# Side-chain swaps in a minibinder for an Actinomycetes glyoxalase

Target, a glyoxalase from an Actinomycetes bacterium: MRLHHVNIAVHPDLLEAEMGFLAGCLGLSRLDPGPELAERARWYEFPDGSQVHLSRTTDPISTRPGHIALDVGDALDEIDQRLVAAGLSPQRQQGREPAVSLVSDPAGHLWELRAPD

Starting binder, 83 residues: SSKMKIRELEIDVEGKKFKVVIVRYSERIIRVNITRGDDFLTATLFLEPDGIYLNVRARADDEELFIEALEKALELVKEELKQ

Backbone model:
Amino acid sequence: MRLHHVNIAVHPDLLEAEMGFLAGCLGLSRLDPGPELAERARWYEFPDGSQVHLSRTTDPISTRPGHIALDVGDALDEIDQRLVAAGLSPQRQQGREPAVSLVSDPAGHLWELRAPD
Amino acid sequence: SSKMKIRELEIDVEGKKFKVVIVRYSERIIRVNITRGDDFLTATLFLEPDGIYLNVRARADDEELFIEALEKALELVKEELKQ
Repeated sequence: MRLHHVNIAVHPDLLEAEMGFLAGCLGLSRLDPGPELAERARWYEFPDGSQVHLSRTTDPISTRPGHIALDVGDALDEIDQRLVAAGLSPQRQQGREPAVSLVSDPAGHLWELRAPD
Repeated sequence: SSKMKIRELEIDVEGKKFKVVIVRYSERIIRVNITRGDDFLTATLFLEPDGIYLNVRARADDEELFIEALEKALELVKEELKQ
């Protein structure tokens, strides 16, 4: 059993920013959903083949407690810098080994970005 | 244009300094990120025709202090809305 994908519902006005978070900040590859779905589907892939799918919502209350944790290898400092440049506020946790940053994405979901154990 | 505007500043609350980042994603959506040490508060404002909706997420030992920082940051947001 392995994770196939997560779905992140995002307000239409935040969609471009959320795409920038996944591709520009985290470095995920965008999947080609094929010509039938190309207009609406926004799918991204991690190196292990698991995916993130973006869907749209106009509900202003779209987030819950909890978070997604990613092992980002040795890229944590580089990712933090890209997040800041995108107007996000990654918070490096003091005294943590391995290194950890917490950040809310444009859609409002919390992410834990961590160096390998 | 979907041009995003970012404003960074520091706010003092009861002698403690908070980093504040205000991001205007659109005419309808403003994000306020407040951080201090390991703690944070994130607020998203949705400016709808029928009112303003506020979505707040916090992880902080002193949440009341972060609420005070948010209140100060929201006054700055109010000023930007006049532009």

The binder lays a β-sheet across the target. The site includes the target's strand residues Leu102 to Asp105 and Leu110, helical Asp13 and Leu14, and loops around His11, Pro60 to Gly66, and Gly87 to Gln94.

All structures and binding outcomes here are computed, not measured. Each mutant is made from the current lead, the best design so far, and compared with it. Swaps are always in the binder.

## Mutant 1

What do Ile29→Val, Phe40→Met and Leu76→Val do to the starting binder? Ile29 lies against the target's His11, Asp13 and Leu14, and Phe40 against its Leu102 and Leu110. Helical Leu76 makes no lasting contact.

Prediction: Computed binding goes up, and this mutant becomes the current lead. Val29 keeps the same partners, Val76 stays off the interface, and Met40 meets the target's Val103 and Leu110. Flexible methionine may fit this hydrophobic patch better than a rigid ring, though no swap is tested alone.

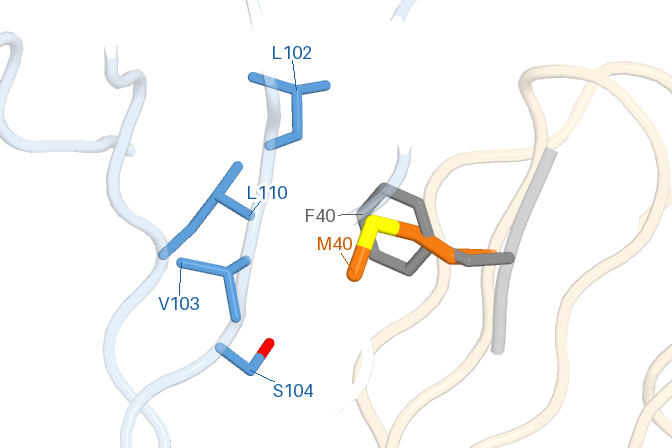
Phe40→Met near Leu102, Val103 and Leu110, with the old side chain gray, the new one orange and target residues blue. Throughout, dashed lines are the polar contacts of just the one model drawn; the text counts only contacts that most of the models share.

## Mutant 2

How do Ser26→Thr, Met40→His and Glu48→Phe fare? Ser26 hydrogen-bonds to the target's Asp13, Met40 covers its hydrophobic strand patch, and Glu48 grazes its His11.

Prediction: Computed binding falls sharply, leaving no reliable bound structure. Polar histidine may be a poor match for the patch.

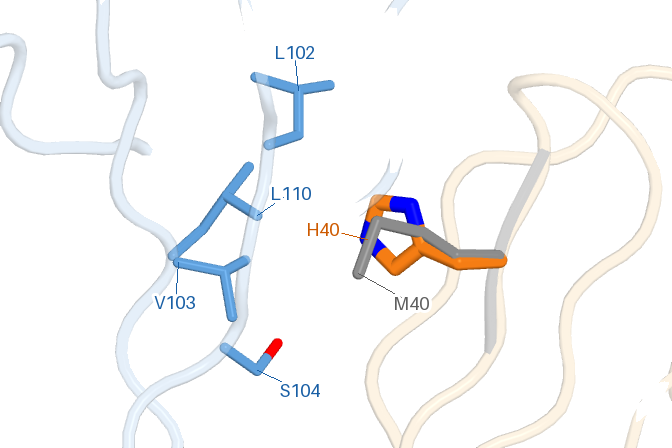
Met40→His, overlaid on the earlier design's pose, near the target's Leu102, Val103 and Leu110.

## Mutant 3

What follows from Met4→Leu, Tyr25→Phe and Asp38→Glu? Met4 brushes the target's Ala86, and Tyr25 rests on its Leu14 and Ala17. Asp38, in a loop, nestles against the target's Gln93 and Gln94, hydrogen-bonding through its own backbone to Gln93 and to the backbone of Gln94.

Prediction: The set is predicted to be strongly deleterious, and the binder's placement becomes uncertain. Glutamate keeps the charge, but its extra length could upset the loop's fit.

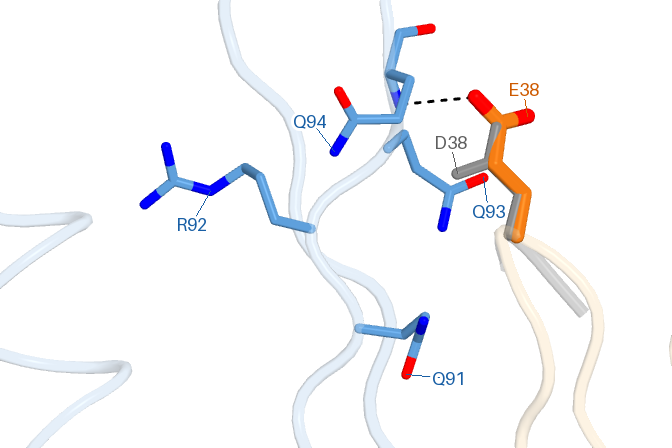
Asp38→Glu beside the target's Gln91 to Gln94.

## Mutant 4

What happens with Arg31→Thr, Gly37→Asp and Phe46→Tyr? From the third strand, Arg31 hydrogen-bonds to the target backbone at Asp105 and Pro106. Gly37's backbone bonds to the target's Gln91, and Phe46 sits against its His11 and Pro60.

Prediction: Computed binding goes down steeply. Asp37 and Tyr46 preserve their contacts, but Thr31 only skims the target's Pro106, and the binder's Val23 leaves the target's Gly87. Threonine is probably too short to replace arginine's hydrogen bonds.

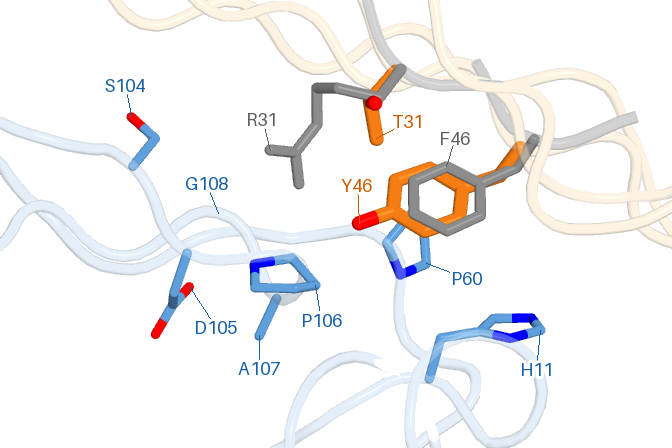
Arg31→Thr and Phe46→Tyr with the target's His11, Pro60 and Ser104 to Gly108.

## Mutant 5

What about Thr42→Gln, Glu48→Lys and Arg57→Ile? Thr42 hydrogen-bonds to the target's Ser104, and Glu48 lightly touches its His11. Arg57, on the fifth strand, lies along the target's Pro65 and bonds to the backbone of its Arg64 and Gly66.

Prediction: A large loss of binding is computed, with no dependable pose. Isoleucine's side chain cannot donate hydrogen bonds to backbone carbonyls, and glutamine may crowd the target's Ser104.

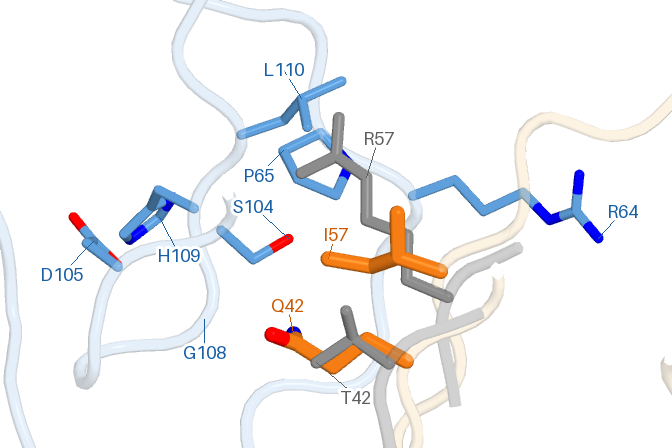
Arg57→Ile and Thr42→Gln near the target's Arg64, Pro65, Ser104 and Leu110.

## Mutant 6

How does the binder respond to Val29→Arg, Arg31→Tyr and Phe46→Leu? Val29 touches the target's His11, Asp13 and Leu14, Arg31 bonds to its backbone, and Phe46 covers its His11 and Pro60.

Prediction: Computed binding drops far, and the complex is not confidently modelled. Tyrosine probably cannot mimic arginine's fan of hydrogen-bond donors, while Arg29 brings bulk and charge to a packing position.

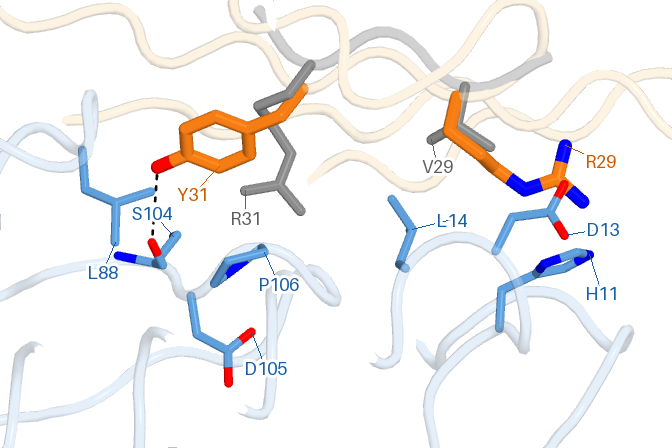
Arg31→Tyr and Val29→Arg near the target's Asp13, Leu14, Asp105 and Pro106.

## Mutant 7

What comes of Gly37→Asn, Phe46→Arg and Arg57→Thr? Gly37 bonds to the target's Gln91, Phe46 meets its His11 and Pro60, and Arg57 holds its Arg64 to Gly66 loop.

Prediction: These swaps are predicted to be highly deleterious, and no clear binding mode emerges. Threonine likely falls short of the loop, and position 46 trades a flat ring for a charge.

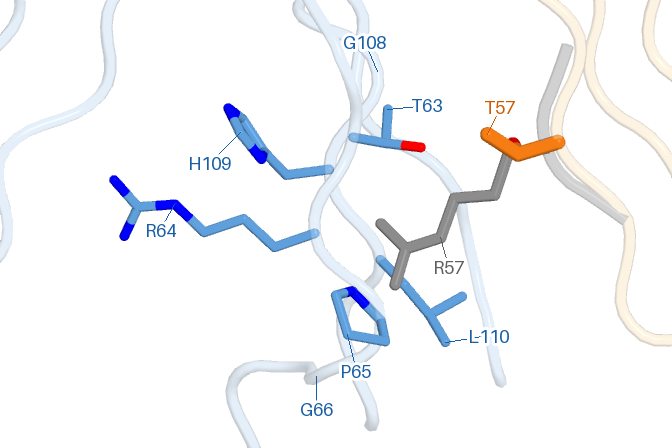
Arg57→Thr beside the target's Thr63 to Gly66 and Leu110.

## Mutant 8

What do Asn33→Lys and Phe46→Tyr do together? Asn33 sits against the target's Ser89, and Phe46 against its His11 and Pro60.

Prediction: Computed binding declines greatly, without a trustworthy pose. Tyr46 keeps its contacts in mutant 4, which casts some suspicion on the long, charged lysine. That mutant also fares badly, however, so tyrosine is not cleared.

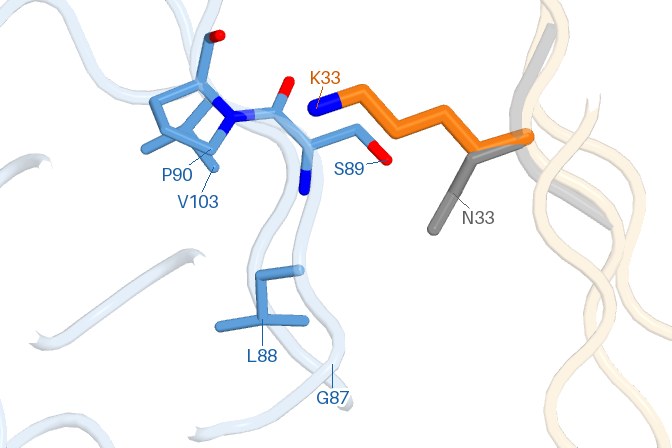
Asn33→Lys, overlaid on the earlier design's pose, near the target's Gly87 to Pro90.

## Mutant 9

Where do Arg28→Ala, Asp38→His and Arg57→Phe take the design? Arg28, in a loop, forms a salt bridge with the target's Asp13. Asp38 and Arg57 bond to the target's loops at Gln94 and Gly66, respectively.

Prediction: Computed binding goes far down, and the docking is unresolved. Alanine cannot form the salt bridge, and the rings may be unable to reproduce the backbone bonds.

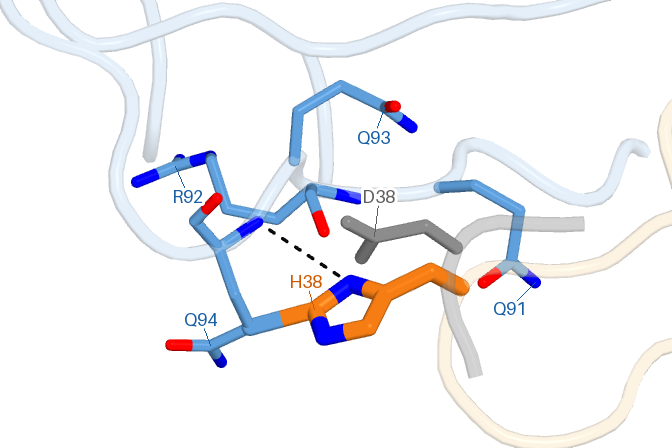
Asp38→His beside the target's Gln91 to Gln94.

## Mutant 10

What is the effect of Val23→Ile, Arg31→Glu and Asp38→Gln? Val23 rests on the target's Gly87, Arg31 bonds to its backbone at Asp105 and Pro106, and Asp38 adjoins its Gln93 and Gln94.

Prediction: The effect is predicted to be severely deleterious, with no settled complex. Glutamate would face backbone carbonyls with a negative charge and no donors, a plausible mismatch.

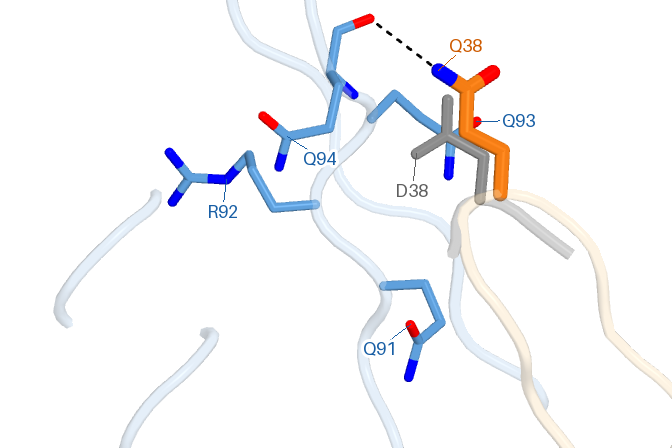
Asp38→Gln next to the target's Gln91 to Gln94.

## Mutant 11

How do Asp38→Asn, Phe46→Lys and Arg59→Trp play out? Asp38 bonds to the target's Gln93 and Gln94, Phe46 covers its His11 and Pro60, and Arg59 leans on its Leu102.

Prediction: Computed binding is much weaker, and the binder finds no convincing position. Asparagine keeps aspartate's shape without its charge, but losing the ring at 46 or adding bulk at 59 could equally be responsible.

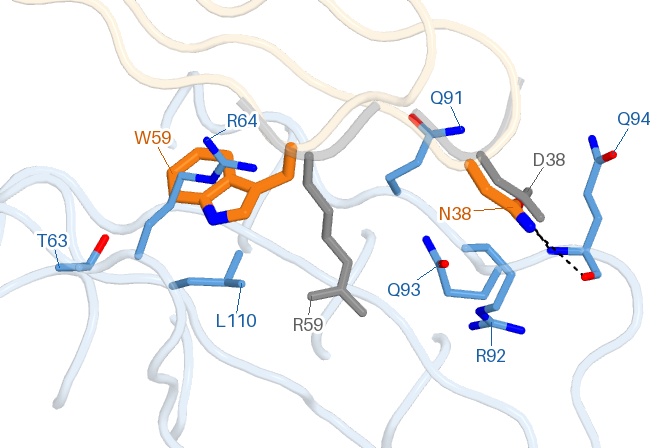
Asp38→Asn and Arg59→Trp with the target's Arg64, Gln93, Gln94 and Leu110.

## Mutant 12

What results from Asp38→Val and Asn55→Met? Asp38 bonds to the target's Gln94 backbone, and Asn55 to its Thr63 and the backbone of its Pro60.

Prediction: A steep fall in binding is computed, and the pose is in doubt. Both swaps put nonpolar side chains where polar ones make hydrogen bonds, probably leaving target groups unpaired.

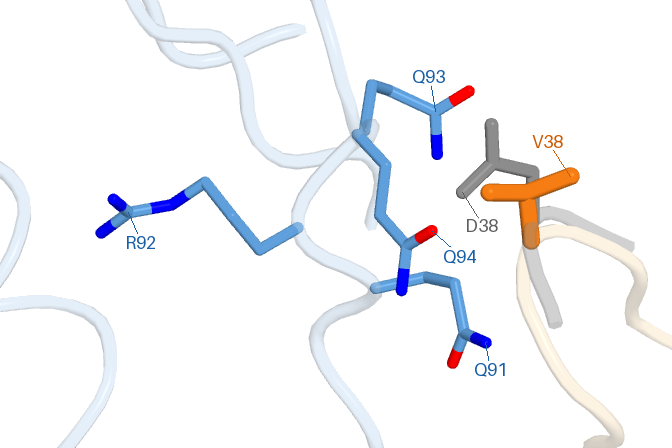
Asp38→Val near the target's Gln91 to Gln94.

## Mutant 13

How do Ile6→Tyr and Arg31→Asn compare with the current lead? Ile6, on the first strand, touches the target's Gly87, while Arg31 reaches its Asp105 and Pro106 backbone.

Prediction: The pair is predicted to be very deleterious, giving no credible bound arrangement. Asparagine can donate hydrogen bonds but likely lacks the reach, and tyrosine may crowd the target's Gly87.

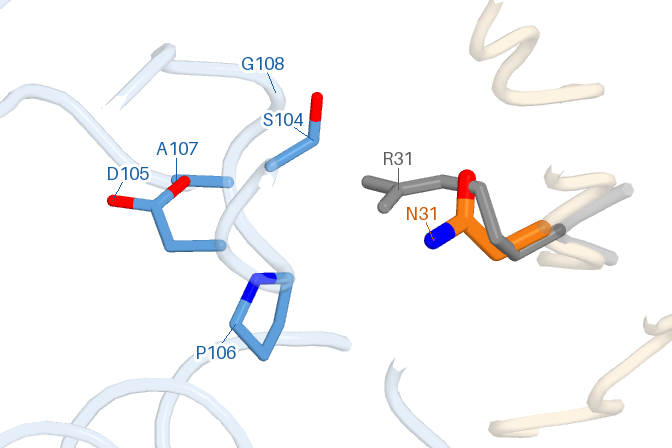
Arg31→Asn near the target's Ser104 to Gly108.

## Mutant 14

What do Asp38→Tyr and Phe46→Leu bring? Asp38 fits against the target's Gln93 and Gln94, and Phe46 against its His11 and Pro60.

Prediction: Computed binding sinks a long way, and the interface cannot be reliably modelled. Tyrosine may be too large for the loop contact, while leucine offers less flat surface than phenylalanine.

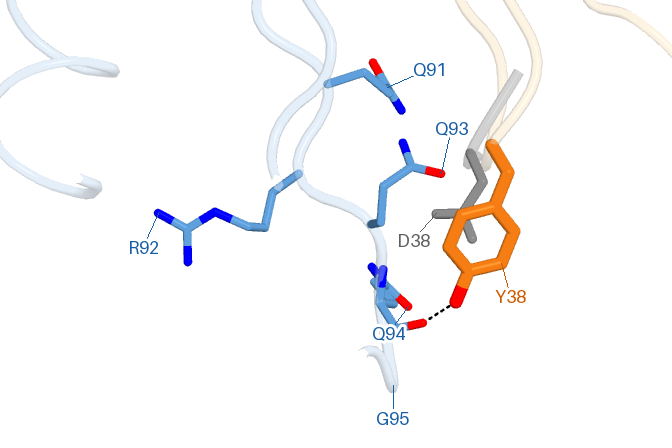
Asp38→Tyr beside the target's Gln91 to Gly95.

## Mutant 15

What changes with Arg28→Lys, Met40→Gln and Glu48→Asp? Arg28 pairs with the target's Asp13, Met40 lies on its Val103 and Leu110, and Glu48 brushes its His11.

Prediction: Computed binding goes down, though less drastically. Only glancing contacts remain: Lys28 with the target's Asp13, Gln40 with its Gln91, Leu102 and Ser104, and Asp48 with its Thr58. The lost salt bridge and looser hydrophobic packing probably both contribute.

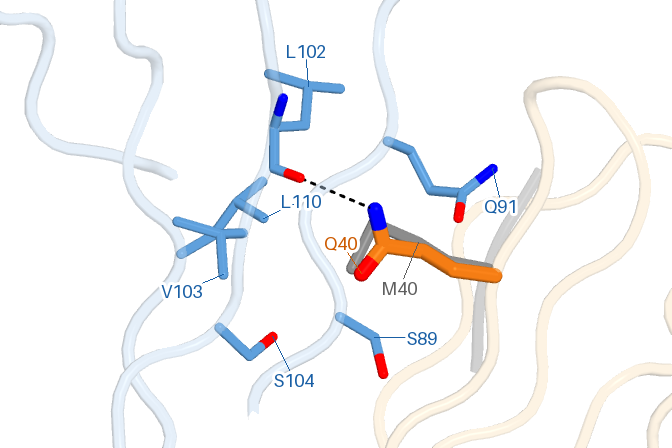
Met40→Gln among the target's Gln91, Leu102 to Ser104 and Leu110.

## Mutant 16

What happens after Asn33→Gly and Arg59→Lys? Asn33 contacts the target's Ser89, and Arg59 its Leu102.

Prediction: Binding is computed to weaken greatly, with no well-defined pose. Glycine removes a side-chain contact and may loosen the strand, though lysine's share is unknown.

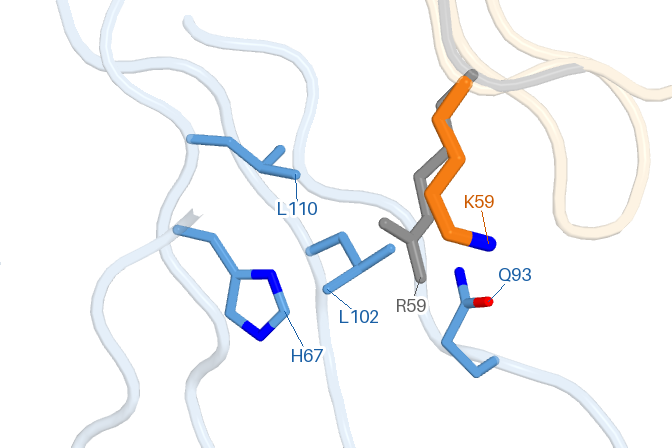
Arg59→Lys near the target's His67, Leu102 and Leu110.

## Mutant 17

How do Val21→Asn, Arg28→Thr and Arg57→Asn turn out? Val21 skims the target's Gly87 and Ser89, Arg28 pairs with its Asp13, and Arg57 bonds to its Arg64 and Gly66 backbone.

Prediction: The combination is predicted to be strongly deleterious, and the binder's orientation is unclear. Short, neutral side chains probably cannot stand in for these arginines.

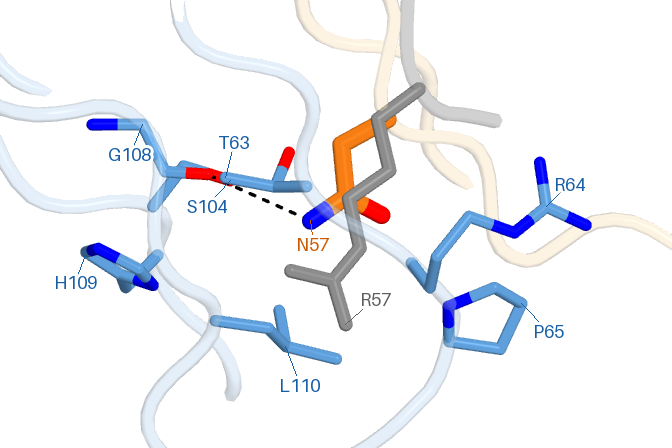
Arg57→Asn near the target's Thr63 to Pro65 and Leu110.

## Mutant 18

What do Arg24→Phe and Arg59→Val do? Arg24, on the second strand, has no persistent target contact, while Arg59 leans on the target's Leu102.

Prediction: Computed binding goes up, making this the current lead. Phe24 stays off the target, and Val59 lightly touches its Leu102 and Leu110. The binder's Val21 now meets the target's Gly87 in place of Ile6, and Asn33 bonds to that glycine's backbone. Arg57 loses its bond to the target's Arg64.

A small nonpolar residue may suit the leucines better than arginine, lysine or bulky tryptophan, but the contacts do not clearly explain the gain.

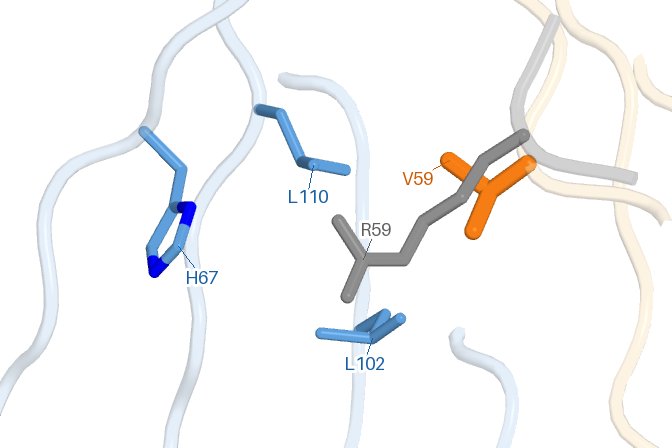
Arg59→Val near the target's His67, Leu102 and Leu110.

## Mutant 19

What follows from Thr42→Val, Glu48→Lys and Glu64→Lys? In the current lead, Thr42 hydrogen-bonds to the target's Ser104, and Glu48 to its His11. The binder's helical Glu64 has no steady partner on the target.

Prediction: The set is predicted to be beneficial and is carried forward. Val42 still rests on the target's Ser104, Lys48 bonds to its Thr58 backbone and lies along its Pro60, and Lys64 remains off the interface. The binder's Arg31 adds bonds to the target backbone at Leu88 and Ser104, while Val21 and Ser26 lose their contacts.

The new backbone bonds may account for the gain. Lys48 also appears in mutant 5, suggesting that the loss there comes from its companion swaps.

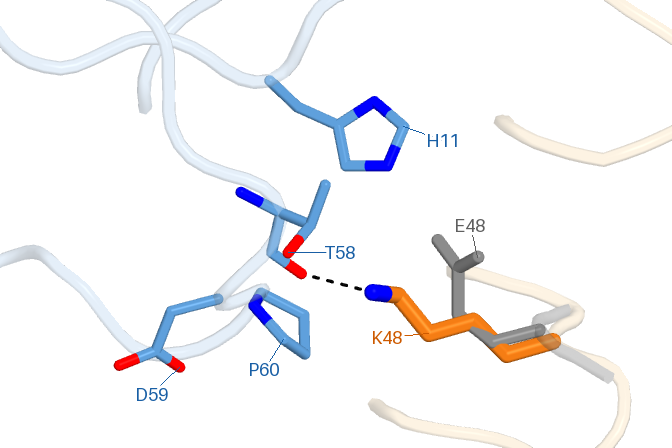
Glu48→Lys with the target's His11, Thr58, Asp59 and Pro60.

## What the target wants

Mutant 19 is the best design overall, with a confidently modelled interface and far better predicted binding than the start. It carries Arg24→Phe, Ile29→Val, Phe40→Met, Thr42→Val, Glu48→Lys, Arg59→Val, Glu64→Lys and Leu76→Val.

Final sequence: SSKMKIRELEIDVEGKKFKVVIVFYSERVIRVNITRGDDMLVATLFLKPDGIYLNVRAVADDEKLFIEALEKALEVVKEELKQ

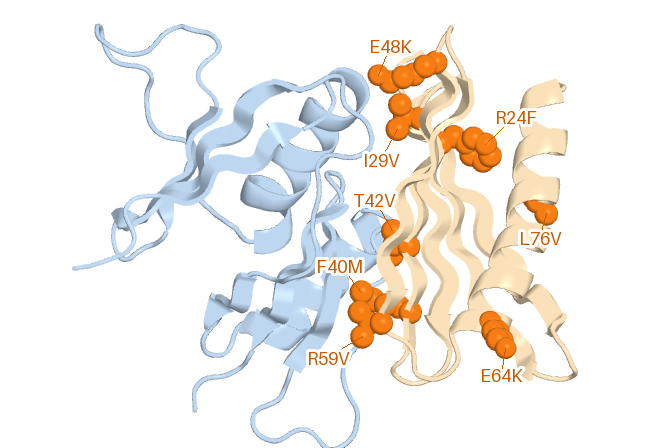
The final complex, with the target pale blue, the binder pale orange and side chains that differ from the start as orange spheres.

Because swaps always come in groups, each positional preference is an inference. The predictions favor polar side chains that reach the target's backbone: Arg31 to Leu88, Ser104 and Asp105, Arg57 to Gly66, Asp38 to Gln94, Asn33 to Gly87, and Lys48 to Thr58. They also favor keeping the binder's Arg28 paired with the target's Asp13, and its Asn55 bonded to the target's Thr63.

For packing, they favor the binder's Met40, Val42 and Val59 over the target's Leu102 to Ser104 and Leu110. Nonpolar surface also appears to suit the target's Leu14, met by the binder's Tyr25, Val29 and Phe46, with Phe46 covering His11 and Pro60 as well.

The predictions disfavor polar residues at binder position 40, long or bulky ones at 42 and 59, and replacing Arg28, Arg31, Asn33, Asp38, Phe46 or Arg57. Even conservative swaps, such as Asp38→Glu and Phe46→Tyr, appear only in mutants with lower computed binding.